Side-chain choices in a minibinder against a DUF1934 domain-containing protein

A site built largely from β-strands poses a mixed chemical problem: exposed backbone needs hydrogen-bond partners, nonpolar side chains favor burial, and charged groups need water or a complementary neighbor. The target here, a DUF1934 domain-containing protein from an Oscillospiraceae bacterium, presented all three.

Target sequence: MMKDVIIKIKGTQGIDGEQDEIELTTDGRFGKRGDSYYMTYDESAMLGMDSVKTSIYIKPDNSVILQRTGAVESRLVVESGKRSSCYYNTAQGELIIGIFGETVKTELGLNGGKIHMCYTVDSNLKLISRNTVDITVREV

Starting binder, 67 residues: MQTIRRKLSKVTEERFERIKKELREYLIEERGLTEEEAERLVKIIENDVTLGPFPGMFEAILEFLKQ

Structure prediction before any mutation:
């Protein structure tokens, strides 16, 4: 059963000594399906993403999957202590990158909670950035 | 209702502009896209990676394409 929630996502990235920050607050849906948690929200039409839905799945082993569908299709997986190959699928081709999960911590229940992730991004094992993502989900 | 806040350094903004130019040139020269097709794809990728909760992906995509 999905509930109306407010999702706040704060991401940081560290590249070459620079640290940048992006924060999104949005309406969305959140629920539990089996032993996994699930949230979804629509991307902003003002930013050219009006045909894209973002879904975030949190499995019981603390793997986190970010999936985009619609005009952009992608699947990103963050698994603590593991490297995953992730893709973007566009009309002009498929792009593959590496994600290594350093830390994934979740405190989730039926009414929402928090997710913290720290991971690196690479291209063919060349380190590009070290990122953090903090997600807060609150019932409306 | 959505709100988006960004705190990006001037260095990061200049890096994004450089990467967008490099990606556009790669798509035209190596993948055979028209200028219009390349610009559309760069904008879609830029919006996807800079608006999502996983920053830094735009640079990773560019590095992947350059191999």
């Amino acid at each position: 059963m999905m509930k109306d929630v407010i999702i706040k996502i704060k991401g940081t990235q560290g590249i070459d000594g620079e640290q940048d920050e992006i924060e999104l607050t949005t309406d969305g849906r959140f629920g539990k399906r089996g032993d996994s948690y699930y949230m979804t929200y629509d991307e902003s039409a003002m930013l050219g993403m009006d045909s894209v839905k973002t879904s975030i799945y949190i499995k019981p082993d603390n793997s986190v999957i970010l999936q985009r569908t619609g005009a952009v299709e992608s699947r990103l997986v963050v698994e603590s202590g593991k490297r995953s190959s992730c893709y973007y699928n566009t009309a002009q081709g498929e792009l593959i990158i590496g994600i290594f999960g350093e830390t994934v911590k979740t405190e989730l229940g039926l009414n929402g909670g928090k997710i913290h992730m720290c991971y690196t991004v690479d291209s063919n094992l060349k380190l590009i950035s070290r990122n953090t993502v903090d997600i807060t989900v609150r019932e409306v | 209702m959505q709100t988006i806040r960004r705190k990006l350094s001037k260095v990061t903004e200049e890096r994004f502009e450089r990467i967008k130019k490099e990606l556009r040139e790669y798509l035209i020269e190596e993948r055979g896209l028209t200028e219009e097709e390349a610009e559309r794809l760069v904008k879609i990728i830029e919006n996807d990676v800079t608006l999502g909760p996983f920053p830094g992906m735009f640079e990773a995509i560019l590095e992947f394409l350059k191999q």

All structures and outcomes came from computational prediction, not measurement, and real binding may differ.

Initially, the binder's strand paired with the backbone of target E21, E23 and T25. The loop after its second helix reached target L66 and R68, and its third helix lay against target Y88, L95 and I97. Each candidate was made from and compared with the best design so far, called the working design. Substitutions always refer to the binder.

1. Q2A/M57S had a neutral predicted effect and was not kept. Q2, in the strand, had hydrogen-bonded to target T26 and D42, while M57, in the third helix, had rested on target Y88 and I97. Both side chains were shortened, but the candidate could not be placed reliably, so these contacts were not shown to be dispensable.

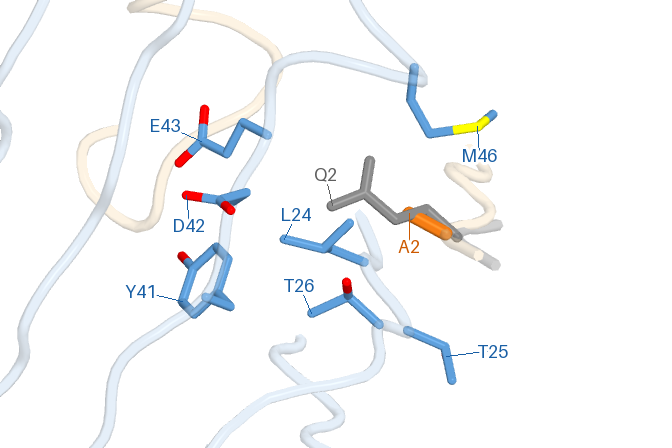
Q2A is shown with the old side chain gray, the new one orange, and target residues including L24, T26 and D42 blue. The close-ups each come from a single predicted structure, whose polar contacts are dashed; the discussion ignores those that don't recur across predictions.

2. For R6I/S9D, the predicted effect was negative. Strand residue R6 had touched target I22, and loop residue S9 had hydrogen-bonded to target E18 and D20. An aspartate might have been repelled by those acids, although the new arrangement was uncertain and neither substitution was tested alone.

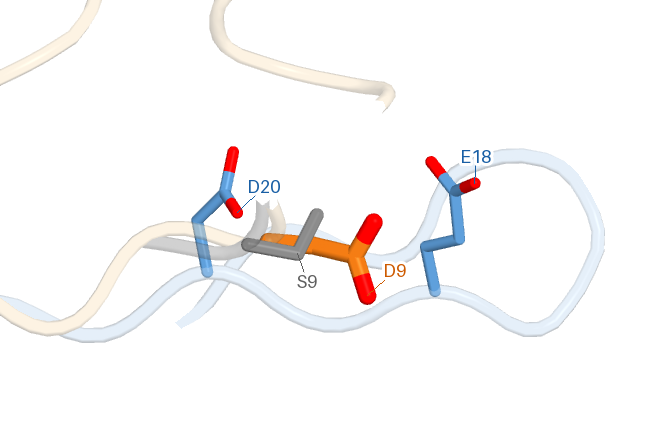
S9D is shown beside target E18 and D20.

3. I45K/F64Y made no appreciable difference to the prediction. In the second helix, I45 had lacked a steady partner, and lysine only grazed target Y88 and T90. In the third, tyrosine preserved the packing of F64 against target L95, as a similar ring might.

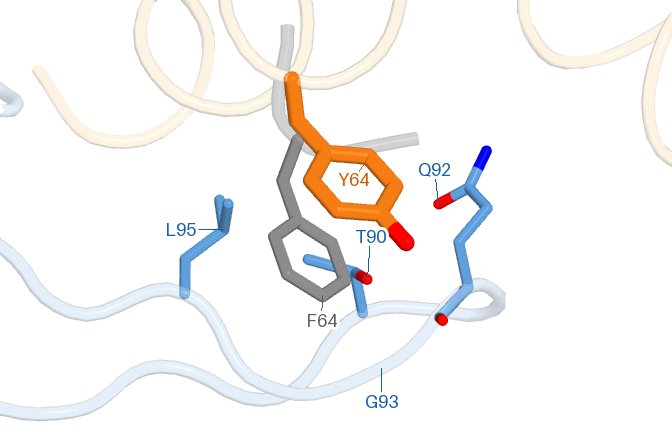
F64Y is shown near target Q92 and L95, with the old binder superimposed on the new pose.

4. The predicted effect of L51G/I61L was neutral. Loop residue L51 had contacted target L47, and I61, in the third helix, had met target Y88 and L95. Glycine removed one nonpolar side chain and leucine reshaped the other, but no dependable structure emerged to explain the result.

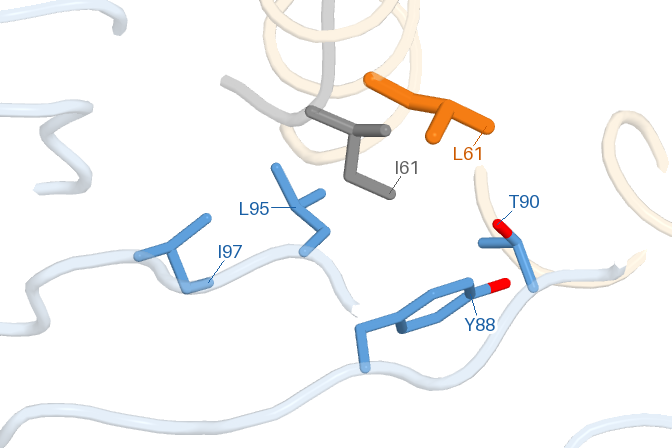
I61L is shown among target Y88, T90, L95 and I97.

5. D48E/L51N also left the prediction about level. The longer acid at loop position 48 retained the salt bridge to target R68 and reached target V72. N51 gave up the leucine's contact with target L47 and merely brushed target L24. Gains and losses may have balanced.

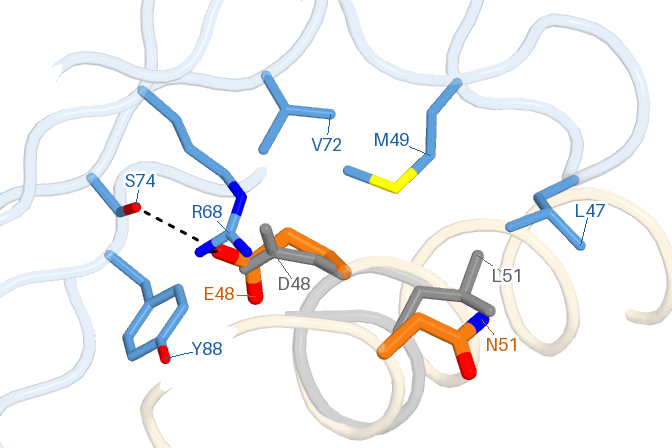
D48E and L51N are shown with target L47, R68, V72 and Y88.

6. With R5Y/P55I, the predicted effect was again neutral. Position 5 paired with target E23 through its backbone, which tyrosine could do as well as arginine. At the start of the third helix, isoleucine lost the proline's contacts with target Q13 and N131. The binder shifted, bringing I4 onto target I22 and V49 onto target I9, perhaps in compensation.

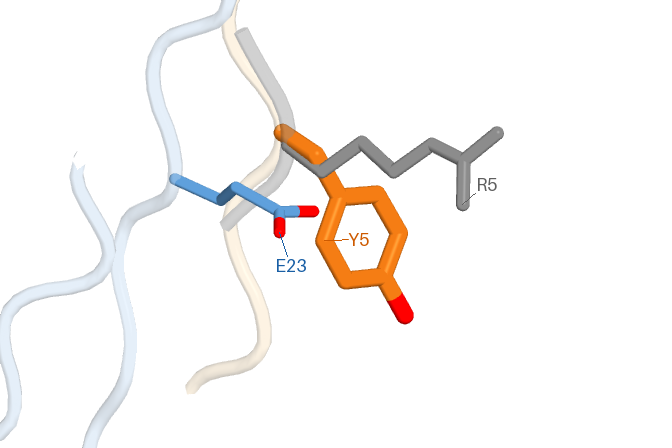
R5Y is shown opposite target E23.

7. R5K/E63I was predicted to be neither positive nor negative, so the starting sequence remained the working design. Lysine conserved the charge in the strand, whereas isoleucine removed the third-helix acid that had paired with target K126. The modelled placement was too uncertain to interpret further.

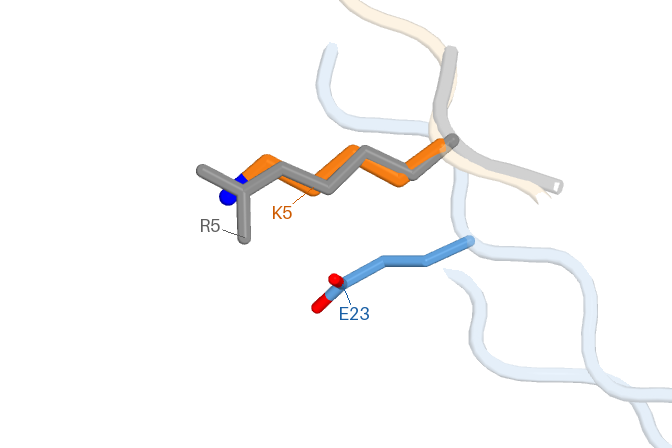
R5K is shown next to target E23.

8. V49P/F64N had a large positive predicted effect and became the working design. Loop residue V49 had made no steady contact, but in the repositioned binder P49 packed against target I9, I22 and L24. Proline restricts the backbone and may have held the loop against this nonpolar patch. N64 still touched target L95 and added a hydrogen bond to the backbone of target E94. Either substitution, or both, could have supplied the gain.

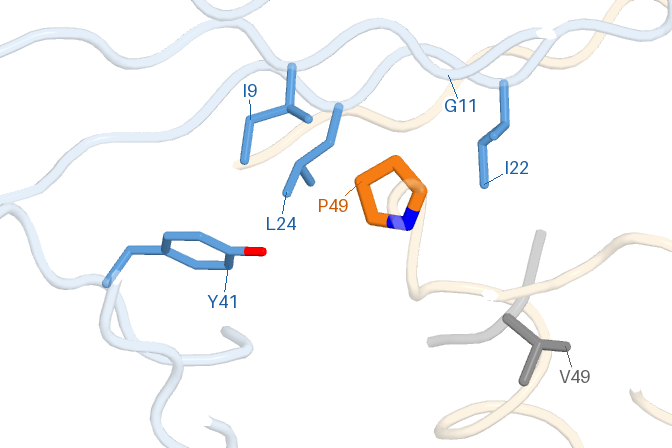
V49P is shown with target I9, I22 and L24, with the old binder overlaid on the new pose.

9. The predicted effect of M1H/P49M was strongly negative. H1 kept the terminal backbone hydrogen bonds to target D27, whereas M49 lost the proline's packing. The binder moved, and backbone bonds from I44 to target R68 and from T50 to target N131 disappeared. Position 49 was thus the likelier cause, suggesting that nonpolar character alone was insufficient there.

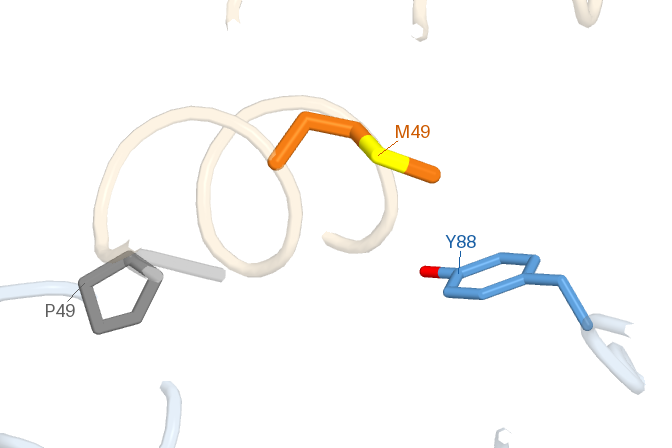
P49M is shown with target Y88, with the old binder laid over the new pose.

10. L27F/I44T produced little predicted change and was set aside. In the first helix, phenylalanine met target Q92 as leucine had. In the second, threonine exchanged packing on target M46, V52 and V72 for a hydrogen bond to the backbone of target D50, while its own backbone still bonded to target R68.

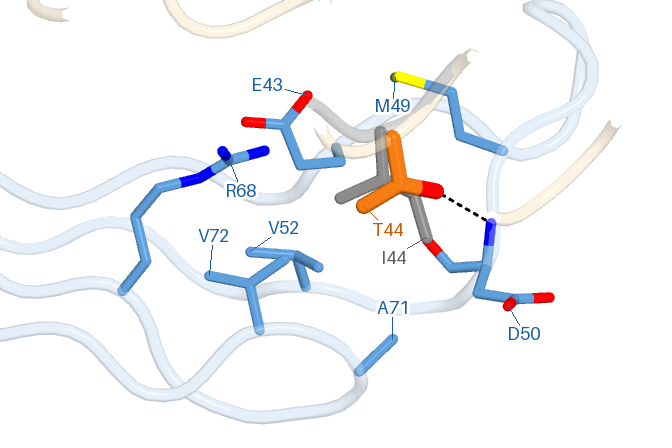
I44T is shown among target D50, V52, R68 and V72.

11. For M1N/F54N the predicted effect was positive, and both substitutions entered the working design. N1 preserved the backbone bonds to target D27. Loop residue F54 had been lying against polar target residues T12, Q13 and D20; asparagine stayed against target Q13 and hydrogen-bonded to target S129. An amide plausibly suited these surroundings better than an aromatic ring, although its contribution was not isolated.

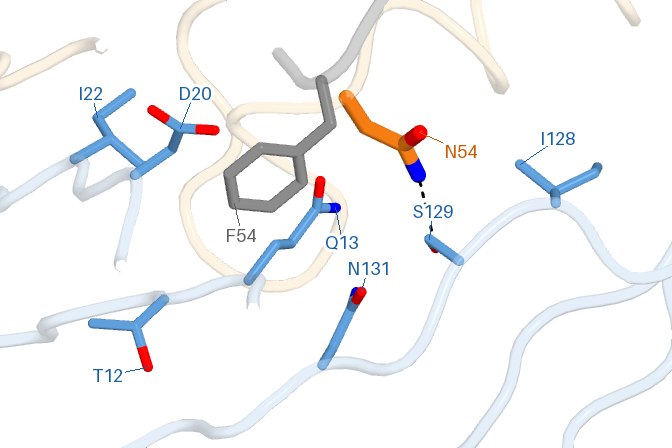
F54N is shown with target T12, Q13, D20 and S129.

12. I45M/D48A had a large negative predicted effect. Methionine contacted target T90 and Q92 in place of target Y88. Alanine touched target M49 and V72 and made a backbone hydrogen bond to target R68, but could not form the aspartate's salt bridge. Losing that charge pair was a plausible cause, consistent with the earlier tolerance of glutamate, though I45M may have contributed.

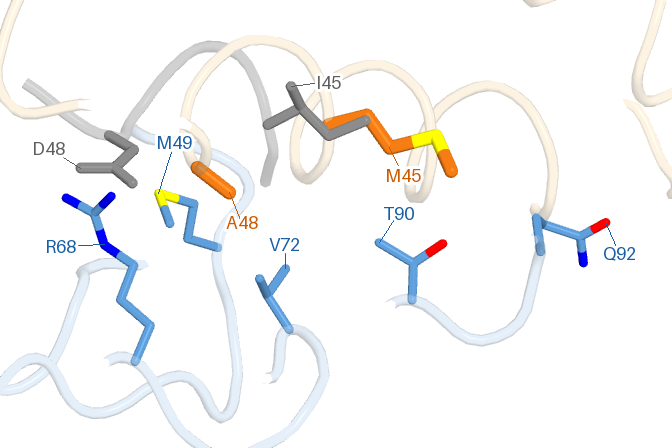
D48A and I45M are shown near target R68, V72, T90 and Q92, with the old binder superimposed on the new pose.

13. R5E/I44A came out neutral in the prediction. E5 maintained strand pairing despite bringing a like charge close to target E23. A44 lost contact with target V52 and V72 but kept its backbone bond to target R68. At both positions, the backbone appeared to matter more than the side chain.

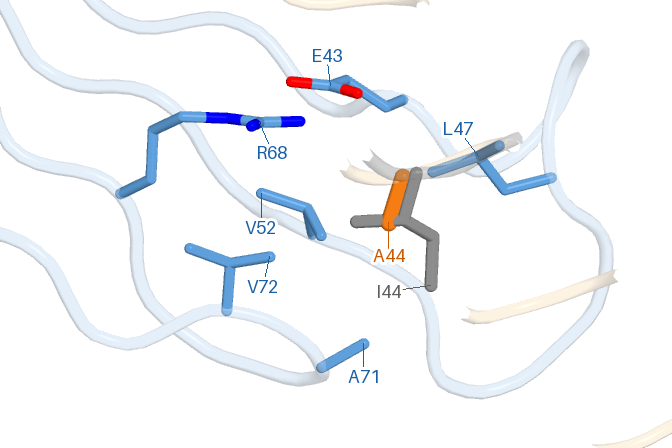
I44A is shown beside target V52, R68 and V72.

14. No clear predicted effect followed from P53A/M57F. In the loop, alanine retained only target I22 among the proline's partners, losing target Q13, D20 and E21. F57 kept the contacts with target Y88 and I97 and added target L95, which may have offset that loss.

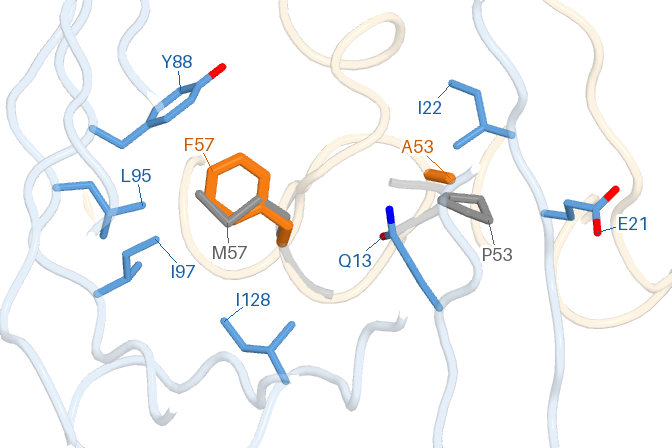
M57F and P53A are shown with target Q13, I22, Y88, L95 and I97.

15. T12L/A60M was likewise neutral in its predicted effect. In the first helix, leucine gave up a hydrogen bond to target D20 while reaching target I15 and E18. In the third, methionine packed against target L95, I97, S123 and I128, a surface that alanine had scarcely reached. The added packing brought no evident net benefit.

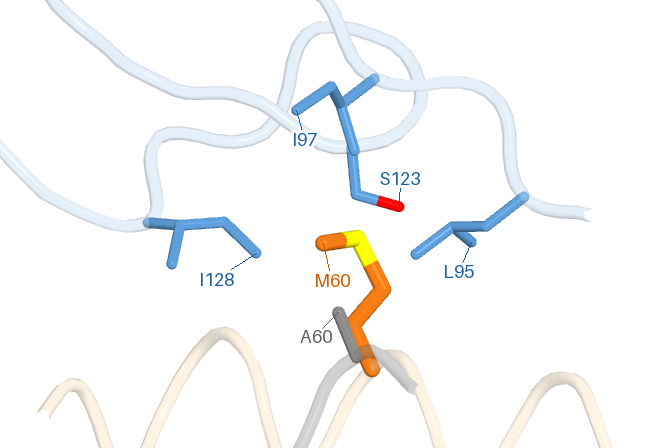
A60M is shown among target L95, I97, S123 and I128.

16. Q2N/L41G gave a negative predicted effect. The shorter amide kept hydrogen bonds to target T26 and D42 but lost the bond to target S44 and the packing on target L24. In the second helix, glycine surrendered the leucine's contact with target T90 and may also have loosened the helix. The two costs could not be separated.

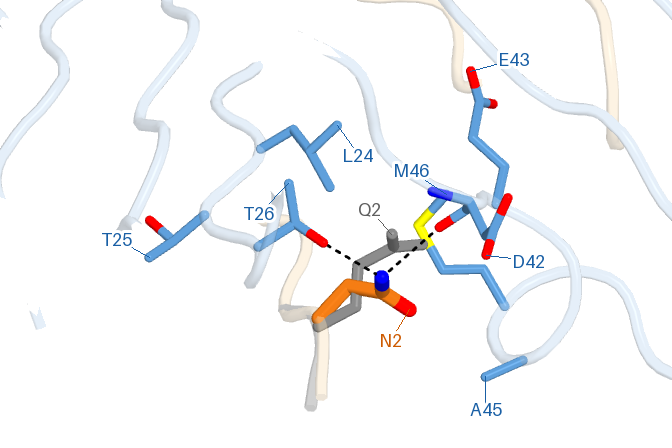
Q2N is shown near target L24, T26, D42 and M46.

The best design was candidate 11, which carried M1N/V49P/F54N/N64 in place of the starting residues, the last arising from F64N. It was predicted to be far better than the start, with a confidently modelled interface.

Final sequence: NQTIRRKLSKVTEERFERIKKELREYLIEERGLTEEEAERLVKIIENDPTLGPNPGMFEAILENLKQ

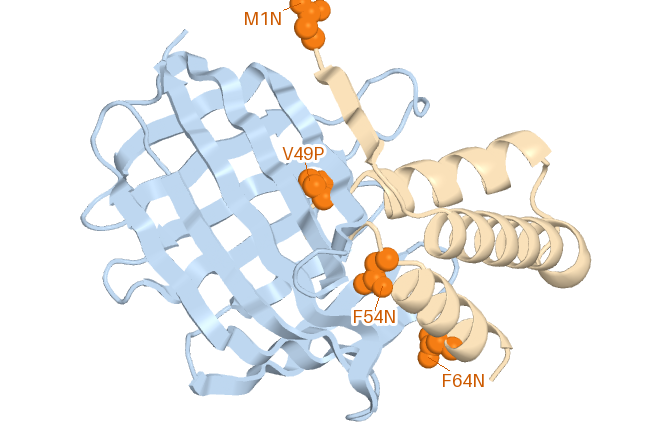
The whole final complex is shown with the target pale blue, the binder pale orange and the side chains that differ from the start as orange spheres.

The predictions favored a binder whose N-terminal backbone paired with target E21, E23, T25 and D27, leaving side-chain latitude at positions 1 and 5. In the loop after the second helix, they favored an acid at 48 for target R68, proline at 49 for the nonpolar patch around target I9 and L24, and a small amide at 54 near target Q13 and S129. Nonpolar residues at binder positions 41, 45, 57 and 61 covered target Y88, T90 and I97, while Q2 and N64 hydrogen-bonded to target backbone.

Changes to avoid, each inferred from a paired substitution, were replacing P49 with methionine, removing the charge at 48 alongside I45M, placing an acid at 9 alongside R6I, and shortening Q2 and L41 together. Extra nonpolar bulk at 57 or 60 was tolerated but brought no predicted advantage in the pairs tried.